The target was an HPA2-like acetyltransferase from Simiduia, named for its resemblance to the histone acetyltransferase HPA2.

Target sequence: MGSDLLTTYYLHMTDPTQAVLTPLPESAELTRIVPARAEINQAFYLAVGEPWGWTDKADWTANQWRAYVQGHGHALAATPVESIHTWVLQDKGEDAGYFELARSGTEAEVRYFGLLPSAIGRGLGAGLLSCAVAQAWALGVERVWVHTCTLDHPVALANYKKRGFQLYHTETEPV

Starting minibinder, 67 residues: MSASEMLLKFLQGEKEYREPIKKILKKYISEEEANEALDKAMEAAEKGEGDFKATNKILRILNKSEQ

Here is the predicted structure of the unmutated complex.
């Protein structure tokens, strides 16, 4: 009986002094999506997450995505419970990745972060994550957190730790 | 204090970190260019606007100075 296990790692920073930032190369540009455009979030979620089995919103409708980017949370609460902040990365004029920050109270989550498959292996991940960290702290929060699992890119955990995130909780469950 | 720490504190609005950062920047670029980069980085952070070029420029110089 093969019981495959899914391990989820929870990491955070509780002080900006923990951060180790790496710049993006000059060929890269990062653009904040304002006003919110749910179709952009959906498209990047699907394209970035497909190799890593992102499933939590894979079957969401356009209306669910619109409510989400307006801050209604994973449960699509009747009133907003957070704010969603989205940036898209381009490298040499081509889409390369994105991240979403979710701010609730005094905390920011790096909720979705990743490179498109075509952009993996160009050394962009550390710089993109560094931008996410910098923007999260610029929101004026007291804590920045992220989670990643064993289904994600095998270097994701190490990449978070190298930027200064510290593991604070681990969950394991059968898949 | 690390380059990342100084920059993040500055971007959070702790303006006393401007001068230590500028002192380092001036080893590599003019004072006018340093002021422009710092102003643009702070403006982008405060407004949440998407041009991260000034912040990356500052970070590249700060990282170089730590070699």
């Amino acid at each position: 009986m093969g019981s495959d296990l899914l391990t989820t790692y929870y990491l955070h920073m509780t002080d900006p002094t923990q951060a180790v930032l790496t710049p993006l190369p000059e060929s890269a540009e990062l653009t904040r999506i304002v006003p919110a455009r749910a179709e952009i979030n959906q498209a990047f979620y699907l394209a970035v997450g497909e190799p890593w089995g992102w499933t939590d919103k894979a079957d969401w409708t356009a209306n669910q995505w619109r409510a989400y980017v307006q801050g209604h949370g994973h449960a699509l609460a009747a009133t907003p419970v957070e704010s969603i902040h989205t940036w898209v990365l381009q490298d040499k004029g081509e889409d390369a990745g994105y991240f979403e920050l979710a701010r609730s109270g005094t905390e920011a989550e790096v909720r979705y972060f990743g490179l498109l498959p075509s952009a993996i292996g160009r050394g962009l991940g550390a710089g993109l994550l560094s931008c996410a960290v910098a923007q999260a702290w610029a929101l004026g929060v007291e804590r920045v957190w992220v989670h990643t699992c064993t289904l994600d890119h095998p270097v994701a955990l190490a990449n978070y730790k190298k930027r200064g995130f510290q593991l604070y909780h681990t969950e394991t469950e059968p898949v | 204090m690390s380059a990342s720490e100084m920059l993040l504190k500055f971007l959070q609005g702790e303006k006393e970190y401007r001068e230590p950062i500028k002192k380092i920047l001036k080893k590599y670029i003019s004072e006018e260019e340093a002021n422009e980069a710092l102003d643009k980085a702070m403006e982008a952070a405060e407004k949440g606007e998407g041009d991260f070029k000034a912040t990356n420029k500052i970070l590249r110089i700060l990282n170089k100075s730590e070699q």

The site combined an extended stretch of the target, from Pro16 to Arg32, with a helix bearing Cys131, Ala134, Gln135 and Trp137. It offered hydrophobic patches and exposed backbone groups, which the binder approached with helix 1, helix 4 and the loop preceding helix 4. All structures and outcomes described here were computed and remain unverified by experiment.

## Variant 1: N56F

The binder mutation N56F, in helix 4, was disfavored by the calculation. Asn56 had rested against target Leu24 and hydrogen-bonded to its backbone. The variant could not be placed reliably, possibly because a phenyl ring cannot supply that bond.

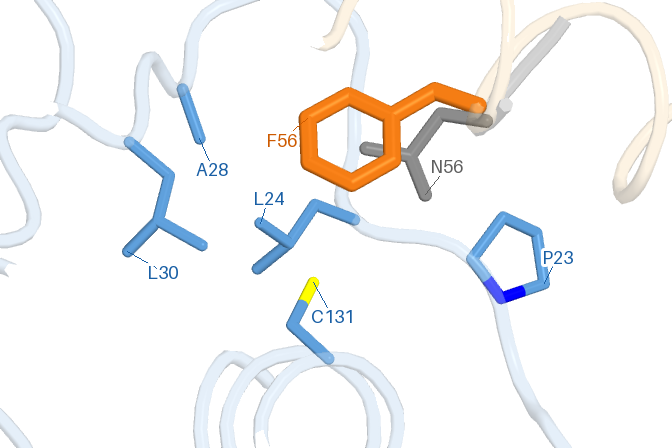
N56F laid onto the earlier pose, with the old side chain gray, the new one orange, and target residues, including Pro23, Leu24 and Leu30, blue. The close-ups each come from a single predicted structure, whose polar contacts are dashed; the text goes by what most predictions agree on, which may be fewer bonds.

## Variant 2: F52H

The calculation also disfavored F52H, in the same helix. Phe52 had lain against target Leu30, Cys131 and Gln135. The smaller, more polar histidine probably suited this largely nonpolar patch less well, although its position was uncertain.

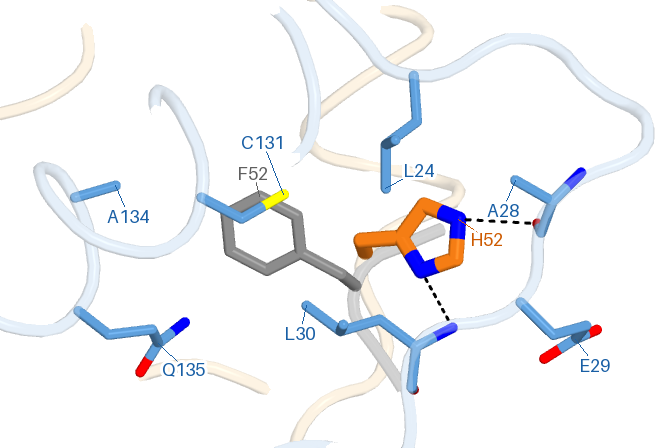
F52H near target Leu30, Cys131 and Gln135.

## Variant 3: K47Y/R60F

K47Y/R60F made no appreciable difference. Position 47, in helix 3, only grazed target Arg32 with either side chain. In helix 4, Phe60 preserved arginine's contact with target Pro23 but gave up the salt bridge to Glu26 and the hydrogen bond to the Leu24 backbone, suggesting that these were dispensable here.

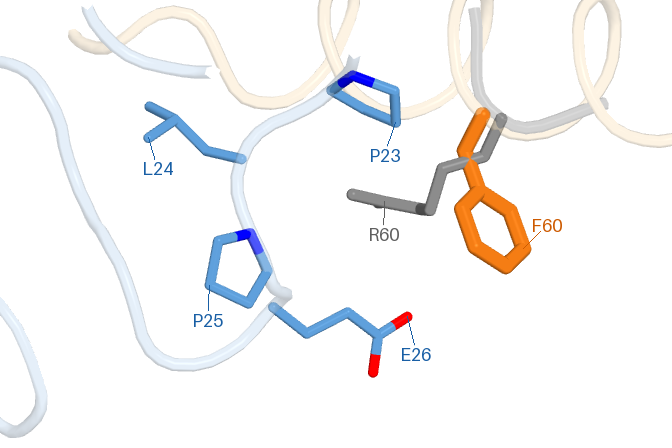
R60F beside target Pro23, Leu24 and Glu26.

## Variant 4: L8F

L8F, in helix 1, was disfavored. Leu8 had nestled among target Pro16, Leu21, Ala134 and Trp137. No dependable arrangement emerged with phenylalanine, whose rigid ring may have been hard to accommodate there.

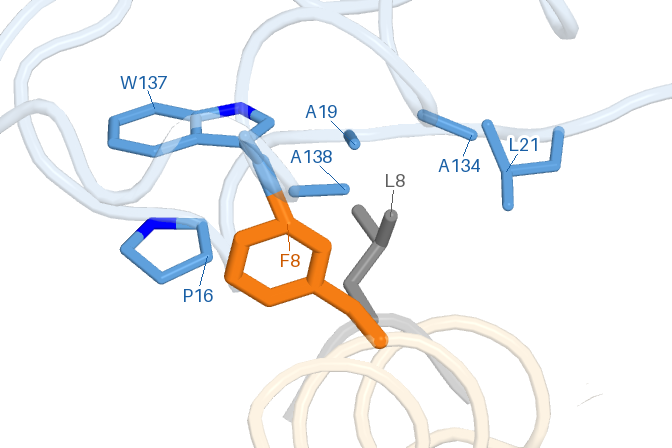
L8F among target Pro16, Leu21, Ala134 and Trp137.

## Variant 5: K9S

The calculation was indifferent to K9S. Lys9, in helix 1, had merely brushed target Thr17, so little was lost when serine made no lasting contact.

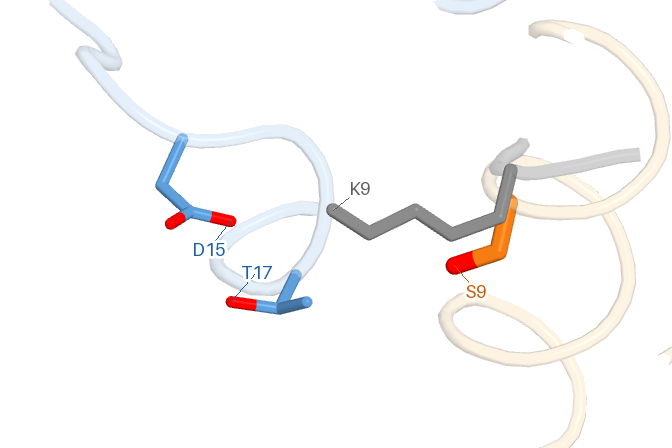
K9S with target Asp15 and Thr17.

## Variant 6: L8M/L59V

The double mutation L8M/L59V was disfavored. It altered both the hydrophobic contact of Leu8 and that of Leu59, in helix 4, which had covered target Leu21, Thr22 and Pro23. The resulting complex was too uncertain to interpret, and neither mutation could be blamed alone.

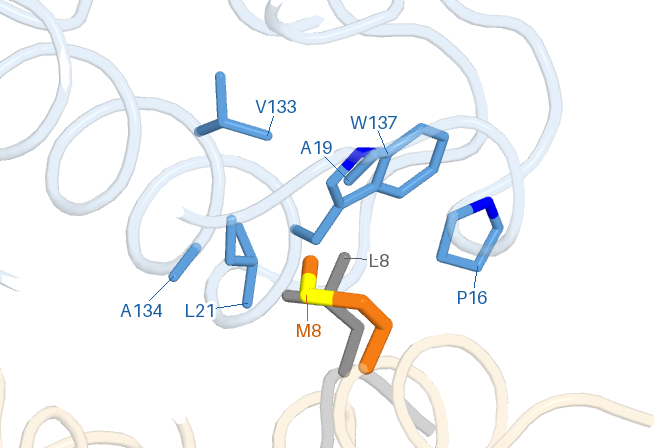
L8M near target Pro16, Leu21 and Trp137.

## Variant 7: K53L

K53L, in helix 4, was disfavored, leaving the starting design as the current lead. Lys53 had formed a salt bridge with target Glu29. Losing that charge pair may explain why the variant found no well-defined position.

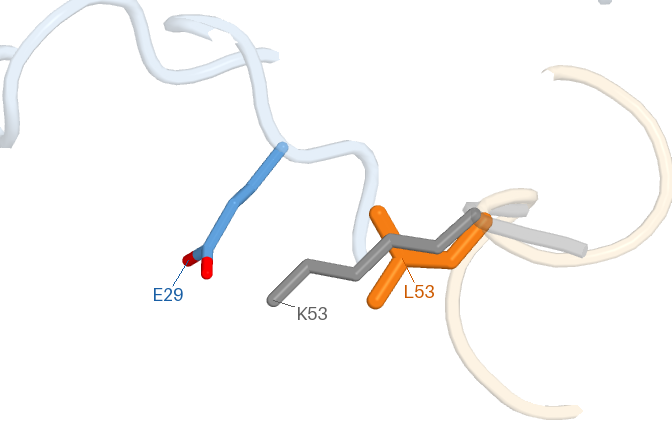
K53L beside target Glu29.

## Variant 8: G50S

The loop mutation G50S was strongly favored by the calculation and gave a new current lead. Gly50 had scarcely reached target Arg32 and Trp87, whereas Ser50 lay against target Gln135 and hydrogen-bonded to it through the binder backbone.

Neighboring contacts shifted as well. Binder Gly48 transferred its backbone hydrogen bond from Arg32 to Gln135, Phe52 reached target Trp87, and Lys9 met target Thr17. Leu8 and Lys53 lost their packing against target Ala134 and Glu29, respectively. Replacing a flexible glycine plausibly settled the loop against the target helix.

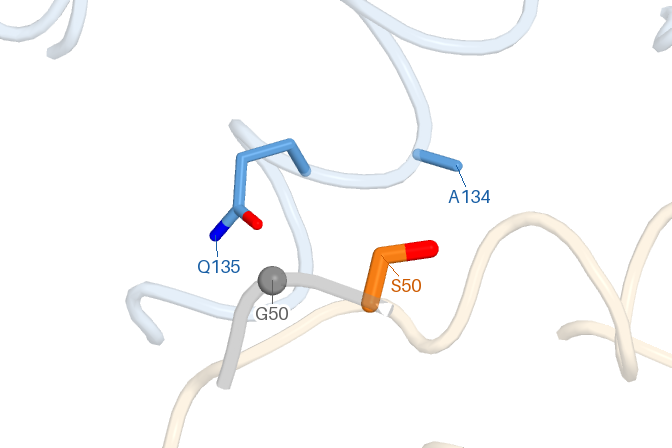
G50S near target Ala134 and Gln135, with the old binder laid onto the new pose.

## Variant 9: S50V

At the same position, S50V was favored and was carried forward. Valine retained both the packing and the backbone hydrogen bond with target Gln135, so the serine hydroxyl appeared unnecessary. Binder Leu8 gained contact with target Ala134 and Trp137, and Asn63 bonded to the target's Leu21 backbone. The branched side chain may have restrained the loop further.

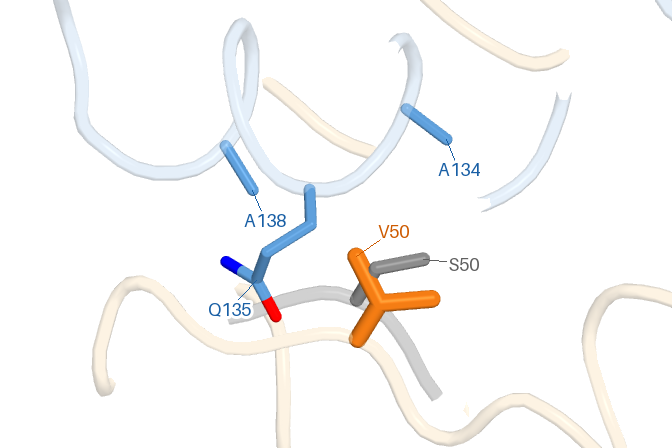
S50V beside target Ala134, Gln135 and Ala138.

## Variant 10: E49D

E49D, also in the loop, was neither favored nor disfavored. Glu49 had formed a salt bridge with target Arg32, while the shorter aspartate touched target Leu76 instead. Either the bridge contributed little or the new contact offset its loss.

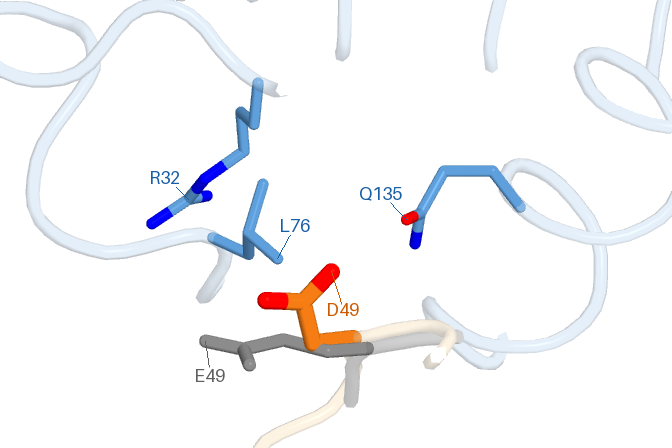
E49D with target Arg32, Leu76 and Gln135.

## Variant 11: F52W

The calculation disfavored F52W. Tryptophan kept phenylalanine's contacts with target Leu30, Trp87 and Cys131 and added Gln135, so the contacts did not explain the result. Taken with F52H, it suggested a preference for the size and wholly nonpolar character of a phenyl ring.

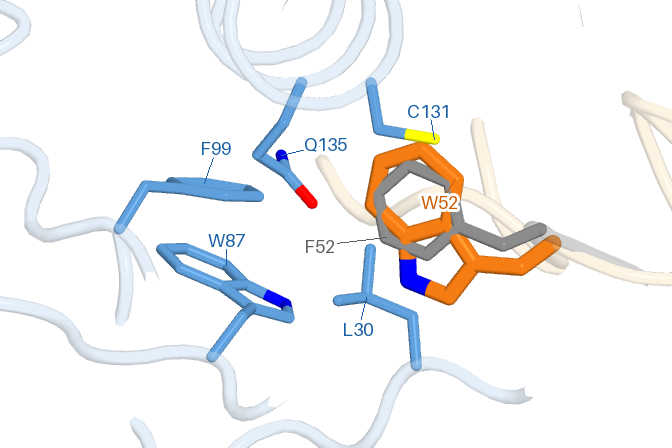
F52W among target Leu30, Trp87, Phe99, Cys131 and Gln135.

## Variant 12: K15P

K15P, in helix 2, left the prediction essentially unchanged. Neither residue made sustained contact with the target. Elsewhere, binder Asn63 lost its hydrogen bond to target Leu21 without evident cost.

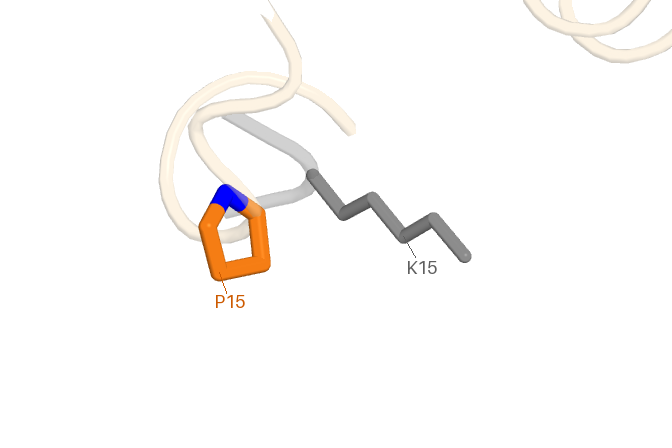
K15P, with no target residue near enough to be drawn.

## Variant 13: E5S/L59V

E5S/L59V came out level with the current lead and was not retained. In helix 1, Ser5 touched target Thr17 as glutamate had and added a hydrogen bond to its backbone. Val59 preserved leucine's contacts with target Leu21, Thr22 and Pro23, while binder Ser4 lost contact with target Val20. Valine was thus tolerated at position 59, at least in this combination.

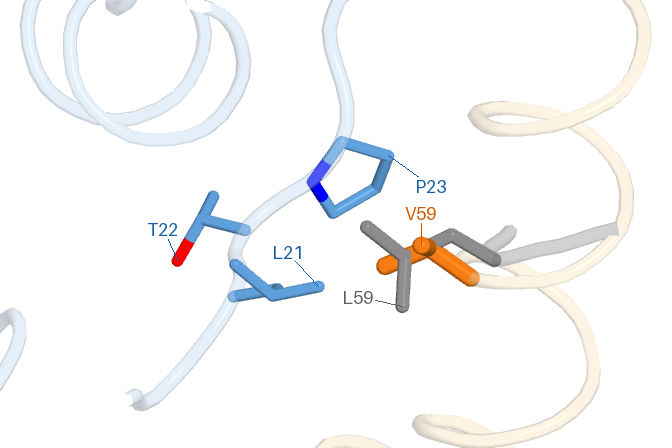
L59V against target Leu21, Thr22 and Pro23.

## Variant 14: L8M/N63L

The calculation favored L8M/N63L, and both mutations joined Val50 in the current lead. Met8 remained against target Pro16, Leu21 and Trp137 but no longer met Ala134. In helix 4, Leu63 exchanged asparagine's hydrogen bond to the Leu21 backbone for nonpolar contact with target Pro23. Binder Val50 also reached target Ala134, and Phe52 regained Gln135.

Covering the proline ring may have helped, but neither mutation was tested alone. Because L8M had also appeared in a disfavored pair, its effect could have depended on the surrounding sequence.

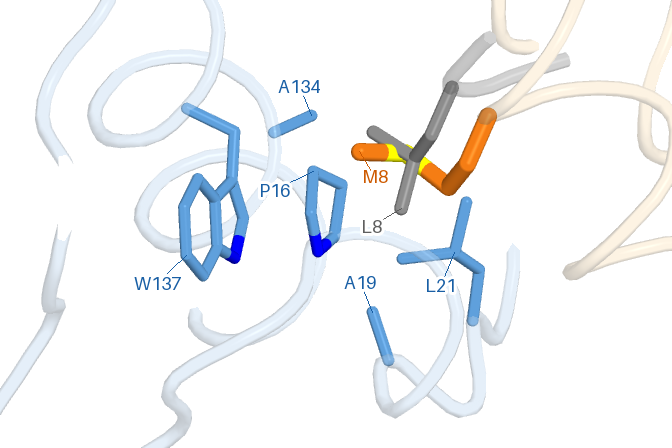
L8M among target Pro16, Leu21, Ala134 and Trp137.

## Variant 15: M8W/R60N

M8W/R60N was strongly disfavored. Trp8 touched target Pro16, Ala134 and Trp137 but lost Leu21. Asn60 kept only target Pro23, giving up Glu26 and the hydrogen bond to the Leu24 backbone, and binder Phe52 parted from target Trp87. The results for L8F and K47Y/R60F pointed toward bulk at position 8 as the likelier cause, though the two effects were not separated.

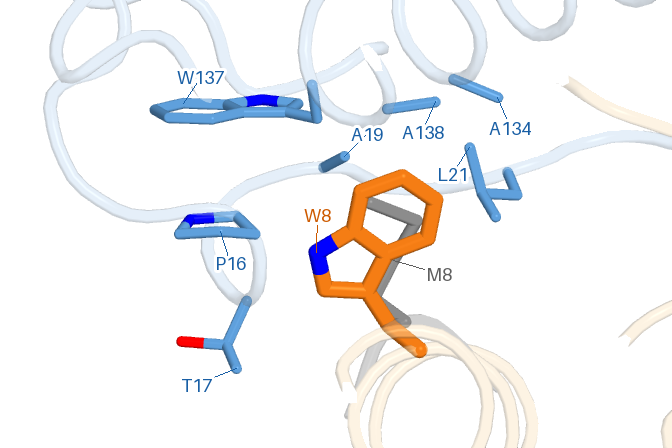
M8W near target Pro16, Leu21, Ala134 and Trp137.

## Variant 16: V50Y/L59Q

The pair V50Y/L59Q was disfavored by the calculation. Tyr50 retained valine's interactions and extended to target Cys131, while binder Phe52 shifted away from target Trp87 and Gln135. Gln59 bonded to the target's Leu21 backbone but left Thr22 and Pro23. Crowding of Phe52, loss of nonpolar packing at position 59, or both could have been responsible.

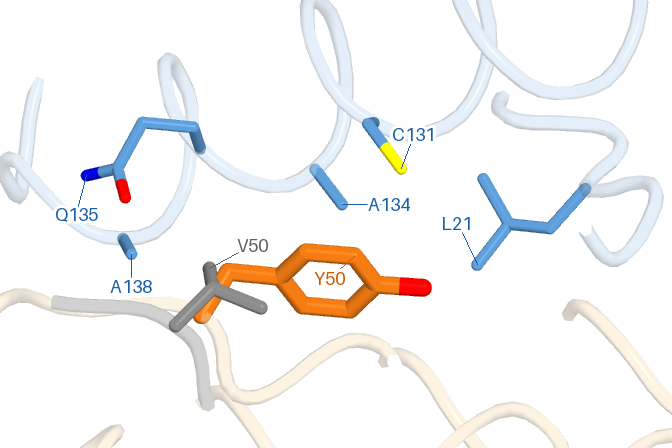
V50Y beside target Cys131, Ala134 and Gln135.

## Variant 17: K9R

K9R had a neutral outcome and was not kept. Arginine leaned on target Thr17 just as lysine had, consistent with an exchange between long, positively charged side chains.

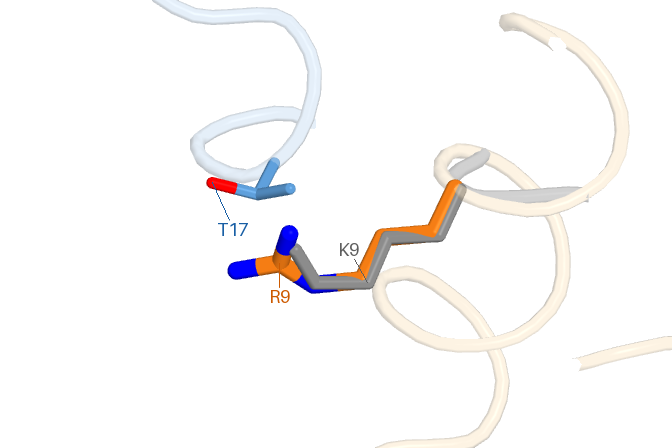
K9R next to target Thr17.

## The resulting design

Variant 14 was the best overall. It differed from the start by L8M/G50V/N63L, was strongly favored over it, and had a confidently predicted interface.

Final sequence: MSASEMLMKFLQGEKEYREPIKKILKKYISEEEANEALDKAMEAAEKGEVDFKATNKILRILLKSEQ

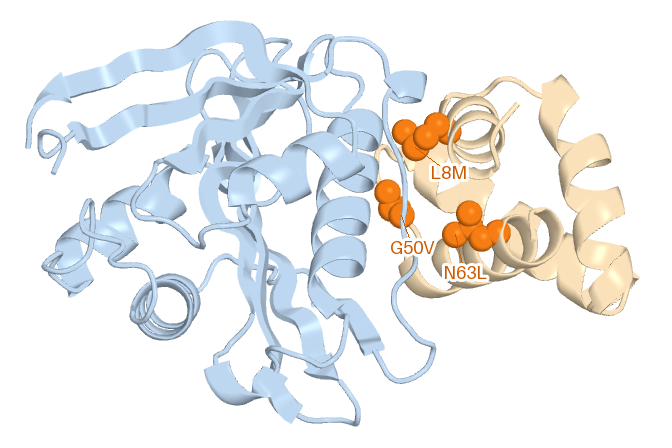
The final complex, with the target pale blue, the binder pale orange, and the side chains changed by L8M/G50V/N63L as orange spheres.

The predictions favored a binder that paired moderately sized hydrophobic side chains with backbone hydrogen bonds. In helix 1, this meant methionine or leucine at position 8 against target Pro16, Leu21 and Trp137, with Ser4 bonding to the Leu21 backbone. In the loop, valine was preferred at position 50, with the backbones of residues 48 and 50 engaging target Gln135.

In helix 4, the preferred arrangement placed Phe52 against target Leu30, Trp87 and Cys131, Asn56 at the target's Leu24 backbone, and aliphatic residues at positions 59 and 63 over target Pro23. Arg60 supported this surface but appeared replaceable in one setting, and positions 9, 15 and 49 tolerated the changes tried.

The calculations argued against aromatic residues at position 8, glycine at 50, histidine or tryptophan at 52, and Tyr50 combined with Gln59. At least in the starting design, they also argued against replacing polar Lys53 or Asn56 with a hydrophobic residue.